Antibody Fv design against a phage tail assembly chaperone-like protein

The target is a protein containing a phage tail assembly chaperone-like domain. The site spans several helices and the C-terminal loop.

Target sequence: MIIEAILKLNPKAEVSVSGDDINTIVWENGTPPIPKEQILAIIPQVELDIALDNLRAKRNKLLADSDYIVLADSTITPAKKSEWMNYRTALRNLTQGLDTIEKVNNVAYPLKPSK

Starting Fv: VH: DVQLQESGPSLVKPSQTLSLTCSVTGDSITSDFWSWIRKFPGNRLEYMGYVLDDGSTRYNPSLKSRISITRDTSKNQYYLDLNSVTTEDTATYYCANDSGEYWGQGTLVTVSA VL: DIVLTQSPATLSVTPGNSVSLSCRASQSVGTNLHWYQQKSHESPRLLIKYADSLESGIPSRFSGSGSGTDFTLSINSVETEDFGMYFCQQNNGLPLTFGGGTKLEIK

Predicted structure:
Amino acid sequence: MIIEAILKLNPKAEVSVSGDDINTIVWENGTPPIPKEQILAIIPQVELDIALDNLRAKRNKLLADSDYIVLADSTITPAKKSEWMNYRTALRNLTQGLDTIEKVNNVAYPLKPSK
Amino acid sequence: DVQLQESGPSLVKPSQTLSLTCSVTGDSITSDFWSWIRKFPGNRLEYMGYVLDDGSTRYNPSLKSRISITRDTSKNQYYLDLNSVTTEDTATYYCANDSGEYWGQGTLVTVSA
Amino acid sequence: DIVLTQSPATLSVTPGNSVSLSCRASQSVGTNLHWYQQKSHESPRLLIKYADSLESGIPSRFSGSGSGTDFTLSINSVETEDFGMYFCQQNNGLPLTFGGGTKLEIK
């Protein structure tokens, strides 16, 4: 969290941190130090951003696993294709409104269609 | 064909841990999401939680301090552990895949002194 | 929690007649609403996914409709094998929840 918070404040920062301990920051190669209070203040947002990125990665894998079904040469029935399109729409919307870590951790994955 | 079967004790004493096994045949446990659902006396269904294909879990928040869902991919089984049970945990327990296509037959667990 | 309210609690019908079962959600679930049948001493059986998508092997006399908060399961020309419990289930948010059920029984 500490390095991620620092990089959010200064994307060009060069730092090392031991054990995610704010008291172990080493500012390298002339990087201007950032006050500890400023780093700590953005940690909740950085934690949310990381949790959302992890959820998007899982969502994208589920979308990729189902891509073959929506291709033009798929042999599934129109009704089954519609069921898969509903599933994929729910996946695309999975992260909407998730503005707290609690909401991200409690998101419900949509019901996967039978093959 | 995919088949699921619950196994475990039918009687558990209050304050103990309820432990159930779901044995899956006909598909790999790593290819789907797998759920535990229970039905109370009076026909109320409760979704307890599930394990995803990558082994991560999602739990009903009302149970999250007491529930653990785990799996053993070498045995193709997944498990329910429910700690600190009371008589209110008396129910029929089902395992199912998350899409709801395959269900076990259910096992009645009674919590009684 | 998203509460699903099913009505009526009990529905008595003569075989051959048609019925509709209601499920209302306390907040919008989009189309993430699914229907199950459970007969005595059996496990739940999935009928309909995503409000209106009939599961493979389910008779065409079953149909579903709705979106948002109001959903309907319809059975055209009820058969004796259709008697039992019917549950709706939402998959829009944790915890995943079921409705209280509608019992379909012979009149």
């Amino acid at each position: 969290m500490i390095i991620e918070a620092i990089l959010k404040l200064n994307p060009k920062a060069e730092v090392s941190v031991s054990g995610d301990d704010i008291n172990t920051i080493v500012w390298e190669n002339g990087t201007p130090p950032i006050p500890k209070e400023q780093i700590l203040a953005i940690i909740p947002q950085v934690e949310l951003d990381i949790a959302l990125d992890n959820l998007r990665a899982k969502r994208n894998k589920l979308l990729a696993d189902s891509d073959y079904i929506v291709l033009a040469d798929s042999t599934i029935t129109p009704a089954k294709k519609s069921e898969w399109m509903n599933y994929r729409t729910a996946l695309r919307n999975l992260t909407q409104g998730l503005d707290t870590i609690e909401k991200v951790n409690n998101v419900a994955y949509p019901l996967k269609p039978s093959k | 064909d995919v088949q699921l079967q619950e196994s475990g004790p039918s009687l558990v004493k209050p304050s103990q841990t309820l432990s159930l096994t779901c044995s899956v045949t006909g598909d790999s446990i790593t290819s789907d999401f797998w759920s535990w659902i229970r039905k109370f006396p009076g026909n109320r269904l409760e979704y307890m939680g599930y394990v995803l294909d990558d082994g991560s879990t999602r739990y009903n928040p009302s149970l999250k301090s007491r529930i653990s869902i785990t799996r053993d991919t070498s045995k193709n089984q997944y498990y329910l552990d429910l700690n600190s049970v009371t008589t209110e945990d008396t129910a029929t327990y089902y395992c199912a895949n998350d899409s709801g296509e395959y269900w076990g037959q259910g096992t009645l667990v009674t919590v009684s002194a | 929690d998203i509460v699903l309210t099913q009505s009526p609690a009990t529905l008595s019908v003569t075989p051959g007649n048609s019925v509709s079962l209601s499920c209302r959600a306390s907040q919008s679930v989009g189309t993430n609403l699914h229907w199950y049948q459970q007969k005595s001493h059996e496990s739940p059986r999935l009928l309909i996914k995503y409000a209106d998508s009939l599961e493979s092997g389910i008779p065409s006399r079953f149909s579903g409709s709705g979106s948002g908060t109001d959903f309907t399961l319809s059975i055209n020309s009820v058969e004796t094998e259709d008697f039992g419990m019917y549950f709706c289930q939402q998959n829009n948010g944790l915890p995943l929840t079921f409705g209280g059920g509608t019992k379909l029984e012979i009149k």

Binder residues are marked HC (heavy chain) or LC (light chain), and unmarked residues belong to the target. Numbering is sequential along each chain. All structures and binding effects are computed rather than measured. Each mutant is made from, and compared with, the parent sequence, meaning the best design so far.

1. HC L52K changes a CDR-H2 leucine whose contacts are unknown, because the starting Fv cannot be placed reliably on the target. With this mutation, the binder likely ranks below the parent sequence. Its placement is also uncertain, so no contact explains the drop.

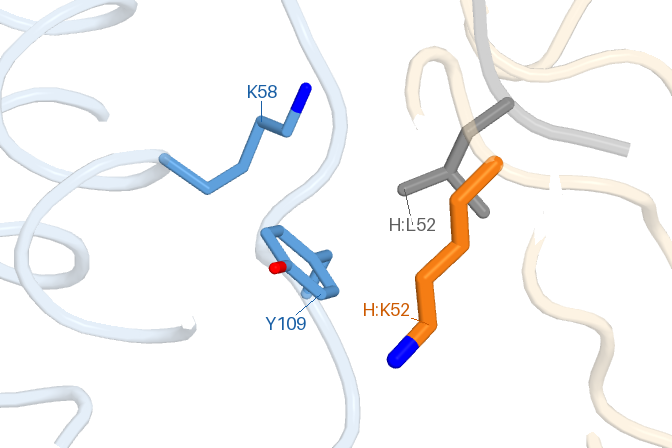
HC L52K, with the old side chain in gray, the new one in orange, and target Lys58 and Tyr109 in blue. Dashes in these pictures mark polar contacts in a single prediction; the text follows the consensus of the predictions, so the two can differ.

2. HC D98Q replaces a CDR-H3 aspartate, also without known contacts. Following this mutation, the target is predicted to be bound far better, and the mutant becomes the parent sequence. A well-defined complex emerges, in which HC Gln98 hydrogen-bonds to the Tyr109 backbone and rests against Leu111. The longer, neutral amide probably suits exposed backbone because it can donate hydrogen bonds, which a carboxylate cannot.

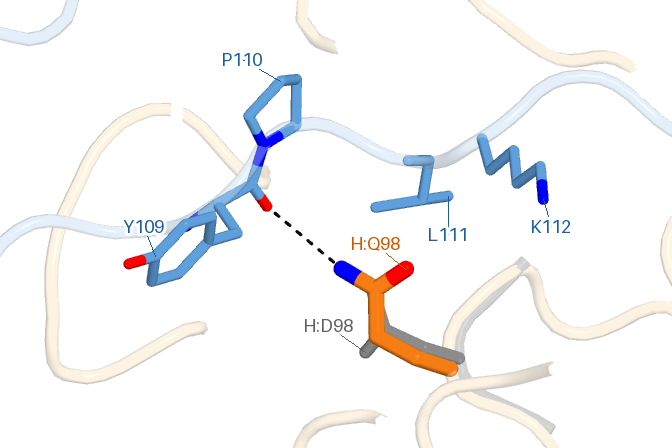
HC D98Q with target Tyr109, Pro110, Leu111 and Lys112.

3. LC E55R reverses the charge of a CDR-L2 glutamate that hydrogen-bonds to Ser114 and lies near the acidic Glu83. In this mutant, the modelled interaction is essentially unaffected. The arginine finds no lasting partner, and HC Glu101 now approaches Glu83, so one repulsion may simply replace another.

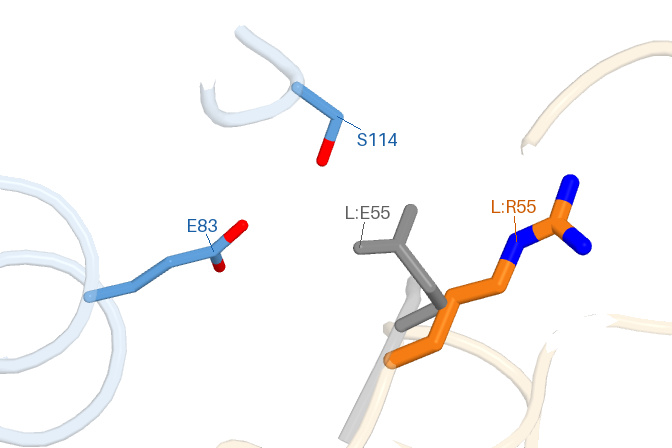
LC E55R with target Glu83 and Ser114.

4. HC L52I moves the branch point of a side chain that touches Tyr109. Predicted affinity holds steady. Isoleucine keeps that contact, while a new hydrogen bond from HC Arg58 to Tyr109 may offset the lost salt bridge between HC Asp54 and Lys58.

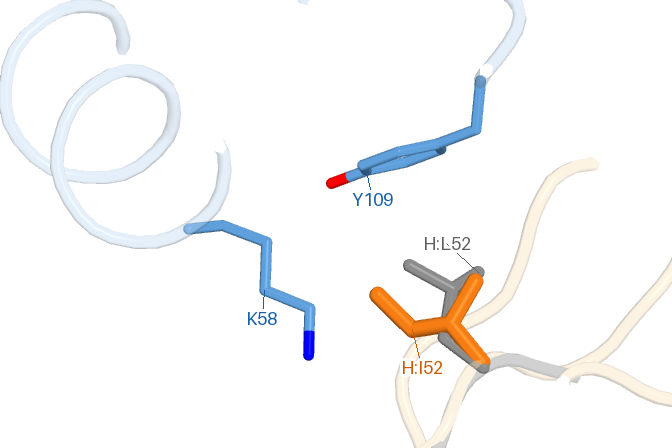
HC L52I with target Lys58 and Tyr109.

5. LC Y50F removes the hydroxyl from a CDR-L2 tyrosine that contacts Glu83, Asn86, Tyr87 and Leu111 and hydrogen-bonds to the Leu111 backbone. The binder likely ranks alongside the parent sequence. Phenylalanine retains only the packing with Leu111, but gains elsewhere, including a salt bridge from HC Asp27 to Lys115, may compensate.

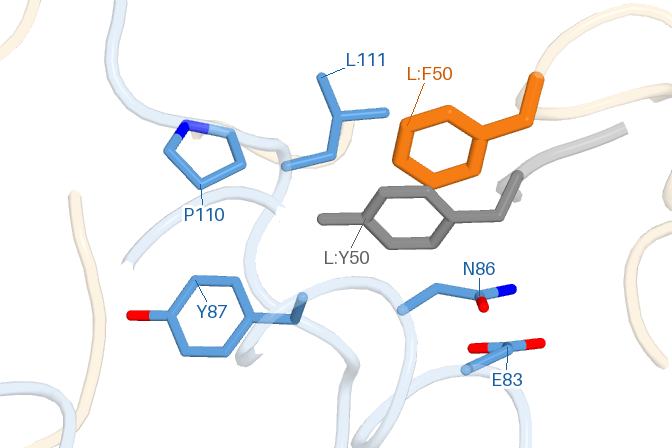
LC Y50F with target Glu83, Asn86, Tyr87 and Leu111.

6. HC F33L replaces a CDR-H1 ring that lies against Tyr109. The target is expected to be bound about as well as by the parent sequence. Leucine only grazes Tyr109, suggesting that this particular ring contact is dispensable.

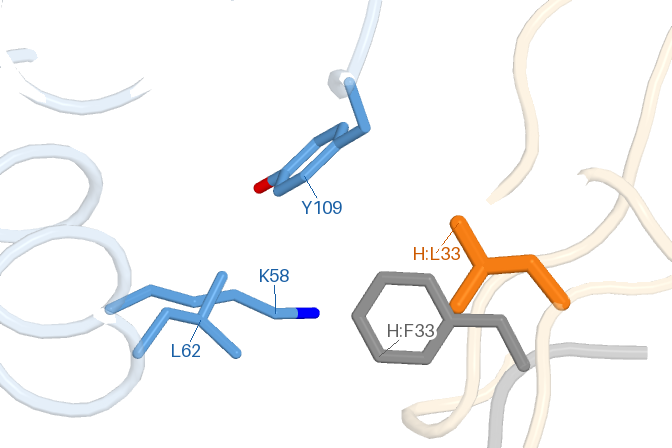
HC F33L with target Lys58, Leu62 and Tyr109.

7. HC S99T adds a methyl group to a CDR-H3 serine in light contact with Leu111 and Lys112. In this mutant, interaction is predicted to be disfavoured. Threonine sits more closely against both, while LC Tyr50 loses contact with Tyr87. The extra bulk may disturb neighbouring packing.

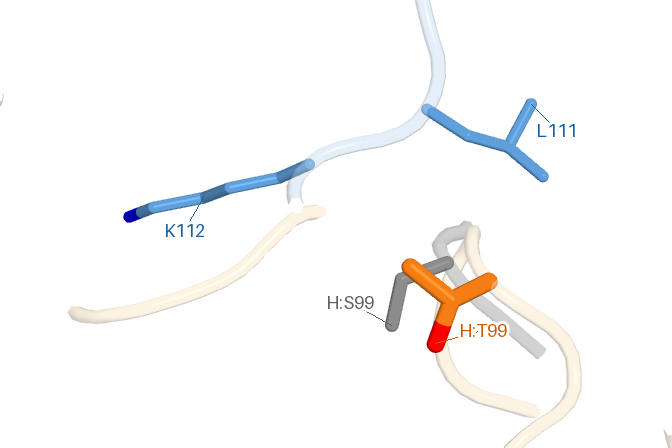
HC S99T with target Leu111 and Lys112.

8. HC F33L and HC Q98F together replace the ring touching Tyr109 and the glutamine that bonds to its backbone and contacts Leu111. Predicted affinity declines sharply, and no reliable complex remains. Since HC F33L alone is tolerated, the likely cause is HC Phe98, whose side chain cannot make the glutamine's hydrogen bond.

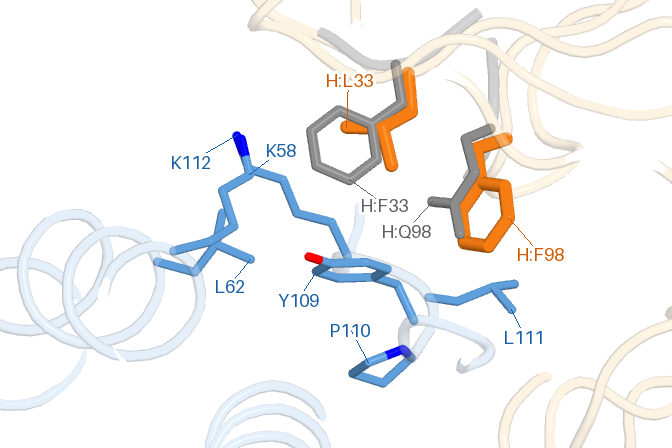
HC F33L and HC Q98F with target Lys58, Leu62 and Tyr109 through Lys112.

9. LC E55Y puts a neutral ring in place of the glutamate near Glu83 and bonded to Ser114. With it, the binder likely ranks level with the parent sequence. Tyrosine leans on Ser114, so relief of repulsion may balance the lost hydrogen bond.

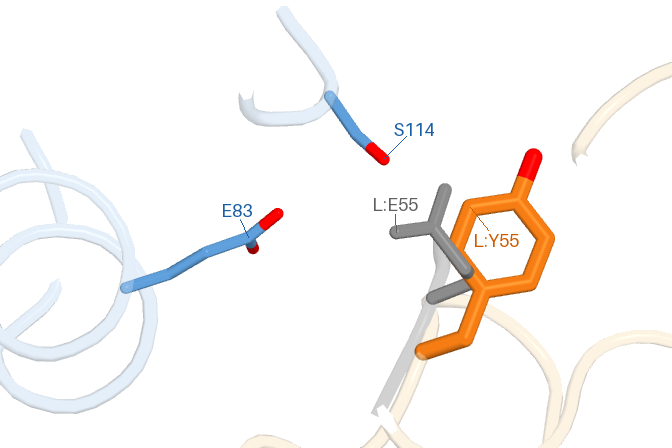
LC E55Y with target Glu83 and Ser114.

10. HC R58V replaces a CDR-H2 arginine that hydrogen-bonds to the Val107 backbone. Following this mutation, the target is predicted to be bound better, and the mutant becomes the parent sequence. Valine settles against Tyr109, HC Phe33 moves from Tyr109 to Lys112, and the HC Ser31 backbone bonds to Lys112. A compact nonpolar group probably suits the Tyr109 ring, though the rearrangement may also contribute.

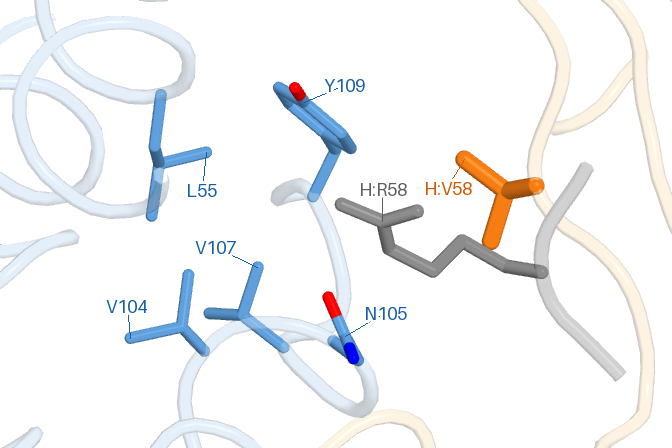
HC R58V with target Val104, Asn105, Val107 and Tyr109.

11. LC T31V swaps a hydroxyl for a methyl at a CDR-L1 position with no persistent target contact. The modelled interaction is largely unaffected. Valine meets Asn86, but the HC Ser31 bond to Lys112 disappears amid several shifts that seem to cancel out.

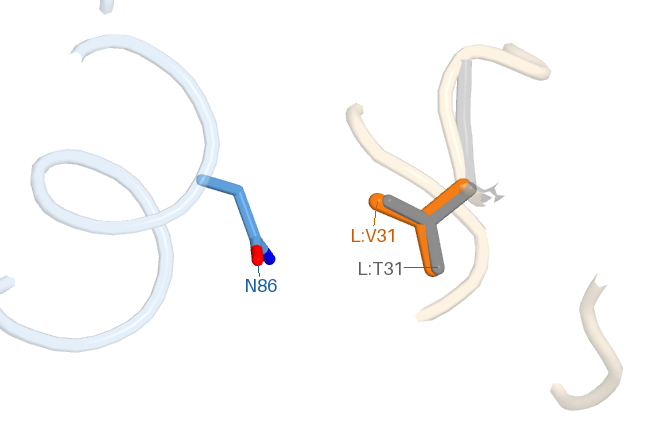
LC T31V with target Asn86, the old binder laid onto the new pose.

12. HC Q98I and LC Y50V replace two residues flanking Leu111. The glutamine bonds to the backbone of Tyr109, Pro110 and Lys112, and the tyrosine to that of Leu111. Computed affinity falls steeply, and the binder's placement becomes uncertain. Neither new side chain can hydrogen-bond, a plausible cause, although their effects cannot be separated.

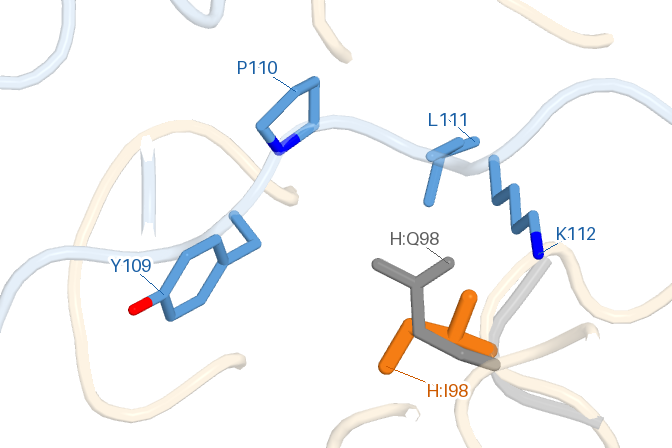
HC Q98I with target Tyr109 through Lys112, the mutant laid onto the earlier pose.

13. LC L94S changes a CDR-L3 leucine that touches Asn106 and pairs with it backbone to backbone. The binder likely ranks alongside the parent sequence. The pose shifts, but serine still touches Asn106 and bonds to its backbone, so leucine's bulk appears unnecessary.

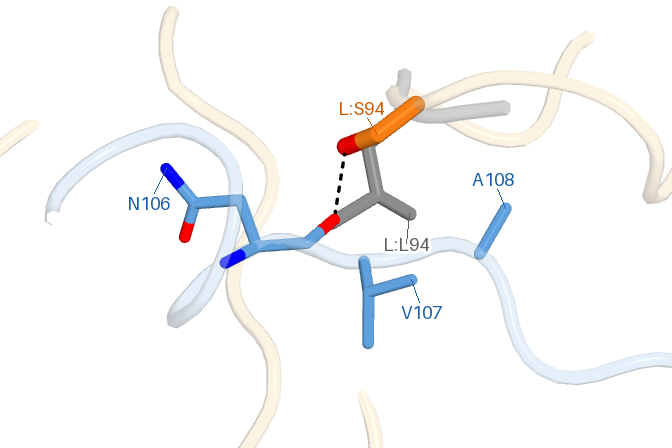
LC L94S with target Asn106, Val107 and Ala108, the old binder laid onto the new pose.

14. HC S99G trims the serine that brushes Leu111 and Lys112, while LC N91Q lengthens a CDR-L3 amide that bonds to the Tyr109 backbone and contacts Leu111. The target is expected to be bound about equally well. Both positions keep their contacts, probably because one stays small and the other remains an amide.

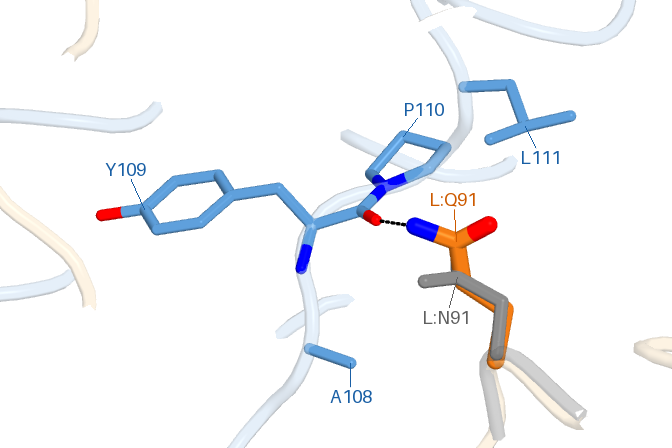
LC N91Q with target Ala108 through Leu111.

15. LC Y50W enlarges the ring that touches and bonds to Leu111, and LC G93D adds an acid where glycine skims Asn106 and Ala108. In this mutant, interaction is predicted to be little affected. Tryptophan lies against Asn86 and Pro110, aspartate scarcely reaches Ala108, and LC Leu94 loses its backbone bond to Asn106. New packing may make up for the lost hydrogen bonds.

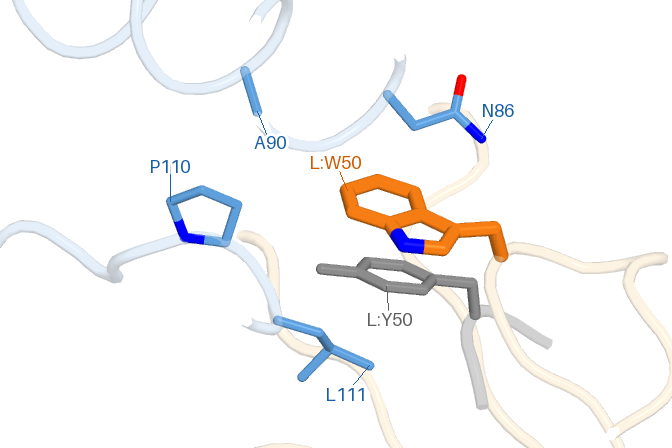
LC Y50W with target Asn86, Ala90, Pro110 and Leu111.

16. HC F33L replaces the ring now touching Leu62 and Lys112, and HC Y50W replaces a CDR-H2 tyrosine that lies against Tyr109 and bonds to its backbone. Predicted affinity declines greatly, leaving no dependable pose. Tryptophan is the likelier cause, being bulkier and lacking the hydroxyl, but HC F33L is tested alone only in an earlier parent sequence.

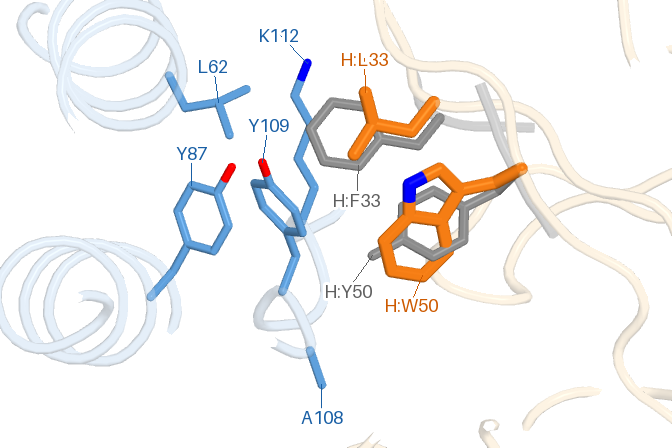
HC F33L and HC Y50W with target Leu62, Tyr109 and Lys112.

17. HC F33W enlarges the ring on Leu62 and Lys112, and LC L94S replaces the leucine at Asn106. With both, the binder likely ranks above the parent sequence, which it replaces. Tryptophan spans Leu62, Tyr109 and Lys112, and serine bonds to the Asn106 backbone. The pose shifts, adding salt bridges from HC Asp32 to Lys112 and from HC Lys64 to Glu102. Since LC L94S alone is neutral, the broader ring probably drives the gain, perhaps with the serine's help.

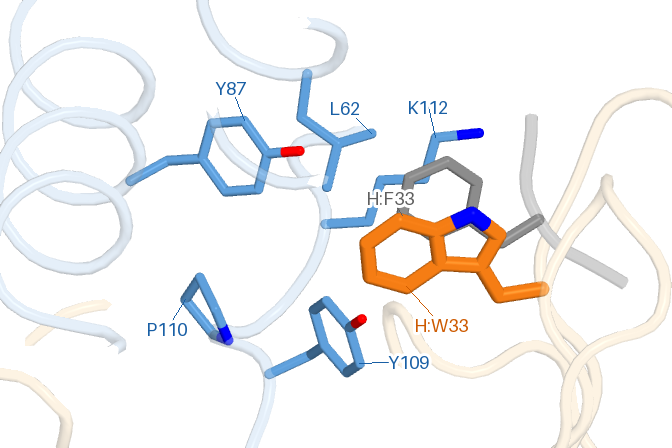
HC F33W with target Leu62, Tyr109 and Lys112.

18. HC E101D shortens a CDR-H3 acid touching Ser114, and LC T31V removes a hydroxyl now bonded to Asn86. The target is predicted to be bound about as well as by the parent sequence. Aspartate adds a hydrogen bond to Ser114 while valine merely touches Asn86, apparently an even trade.

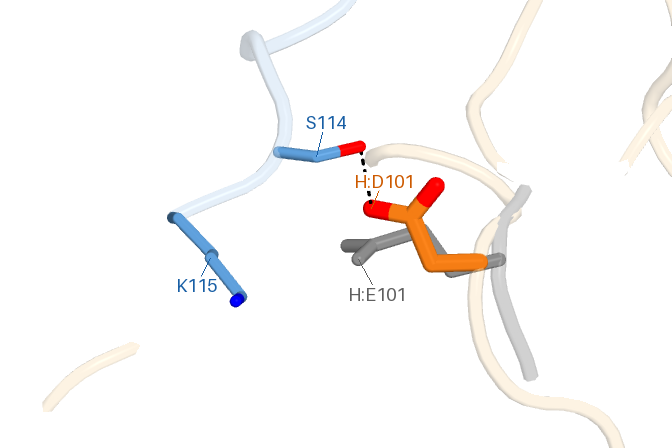
HC E101D with target Ser114 and Lys115.

The best design is mutant 17, which carries HC F33W, HC R58V, HC D98Q and LC L94S. It has a confidently modelled interface and is predicted to bind far better than the starting Fv.

Final Fv: VH: DVQLQESGPSLVKPSQTLSLTCSVTGDSITSDWWSWIRKFPGNRLEYMGYVLDDGSTVYNPSLKSRISITRDTSKNQYYLDLNSVTTEDTATYYCANQSGEYWGQGTLVTVSA VL: DIVLTQSPATLSVTPGNSVSLSCRASQSVGTNLHWYQQKSHESPRLLIKYADSLESGIPSRFSGSGSGTDFTLSINSVETEDFGMYFCQQNNGSPLTFGGGTKLEIK

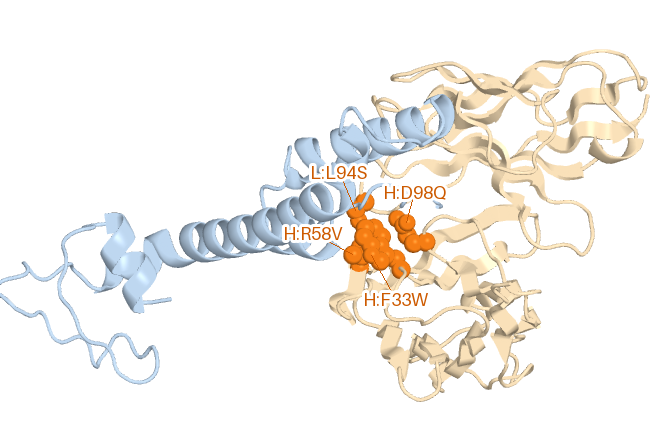
The final complex, with the target in pale blue, the binder in pale orange and the mutated side chains as orange spheres.

The predictions favour a binder that grips the target's C-terminal loop, from Asn106 to Lys112, through its backbone. Glutamine at HC 98 is central, supported by tyrosine at HC 50 and an amide at LC 91. Around these bonds they favour nonpolar packing: a broad tryptophan at HC 33 across Leu62, Tyr109 and Lys112, and a compact valine at HC 58 beside Tyr109. LC 50 accepts each aromatic residue tried, while LC 31, LC 55 and LC 94 tolerate changes of chemistry. The predictions argue against lysine at HC 52, threonine in place of the small serine at HC 99, and aspartate at HC 98. On the evidence of double mutants, hydrophobic residues at HC 98 and tryptophan at HC 50 are also best avoided.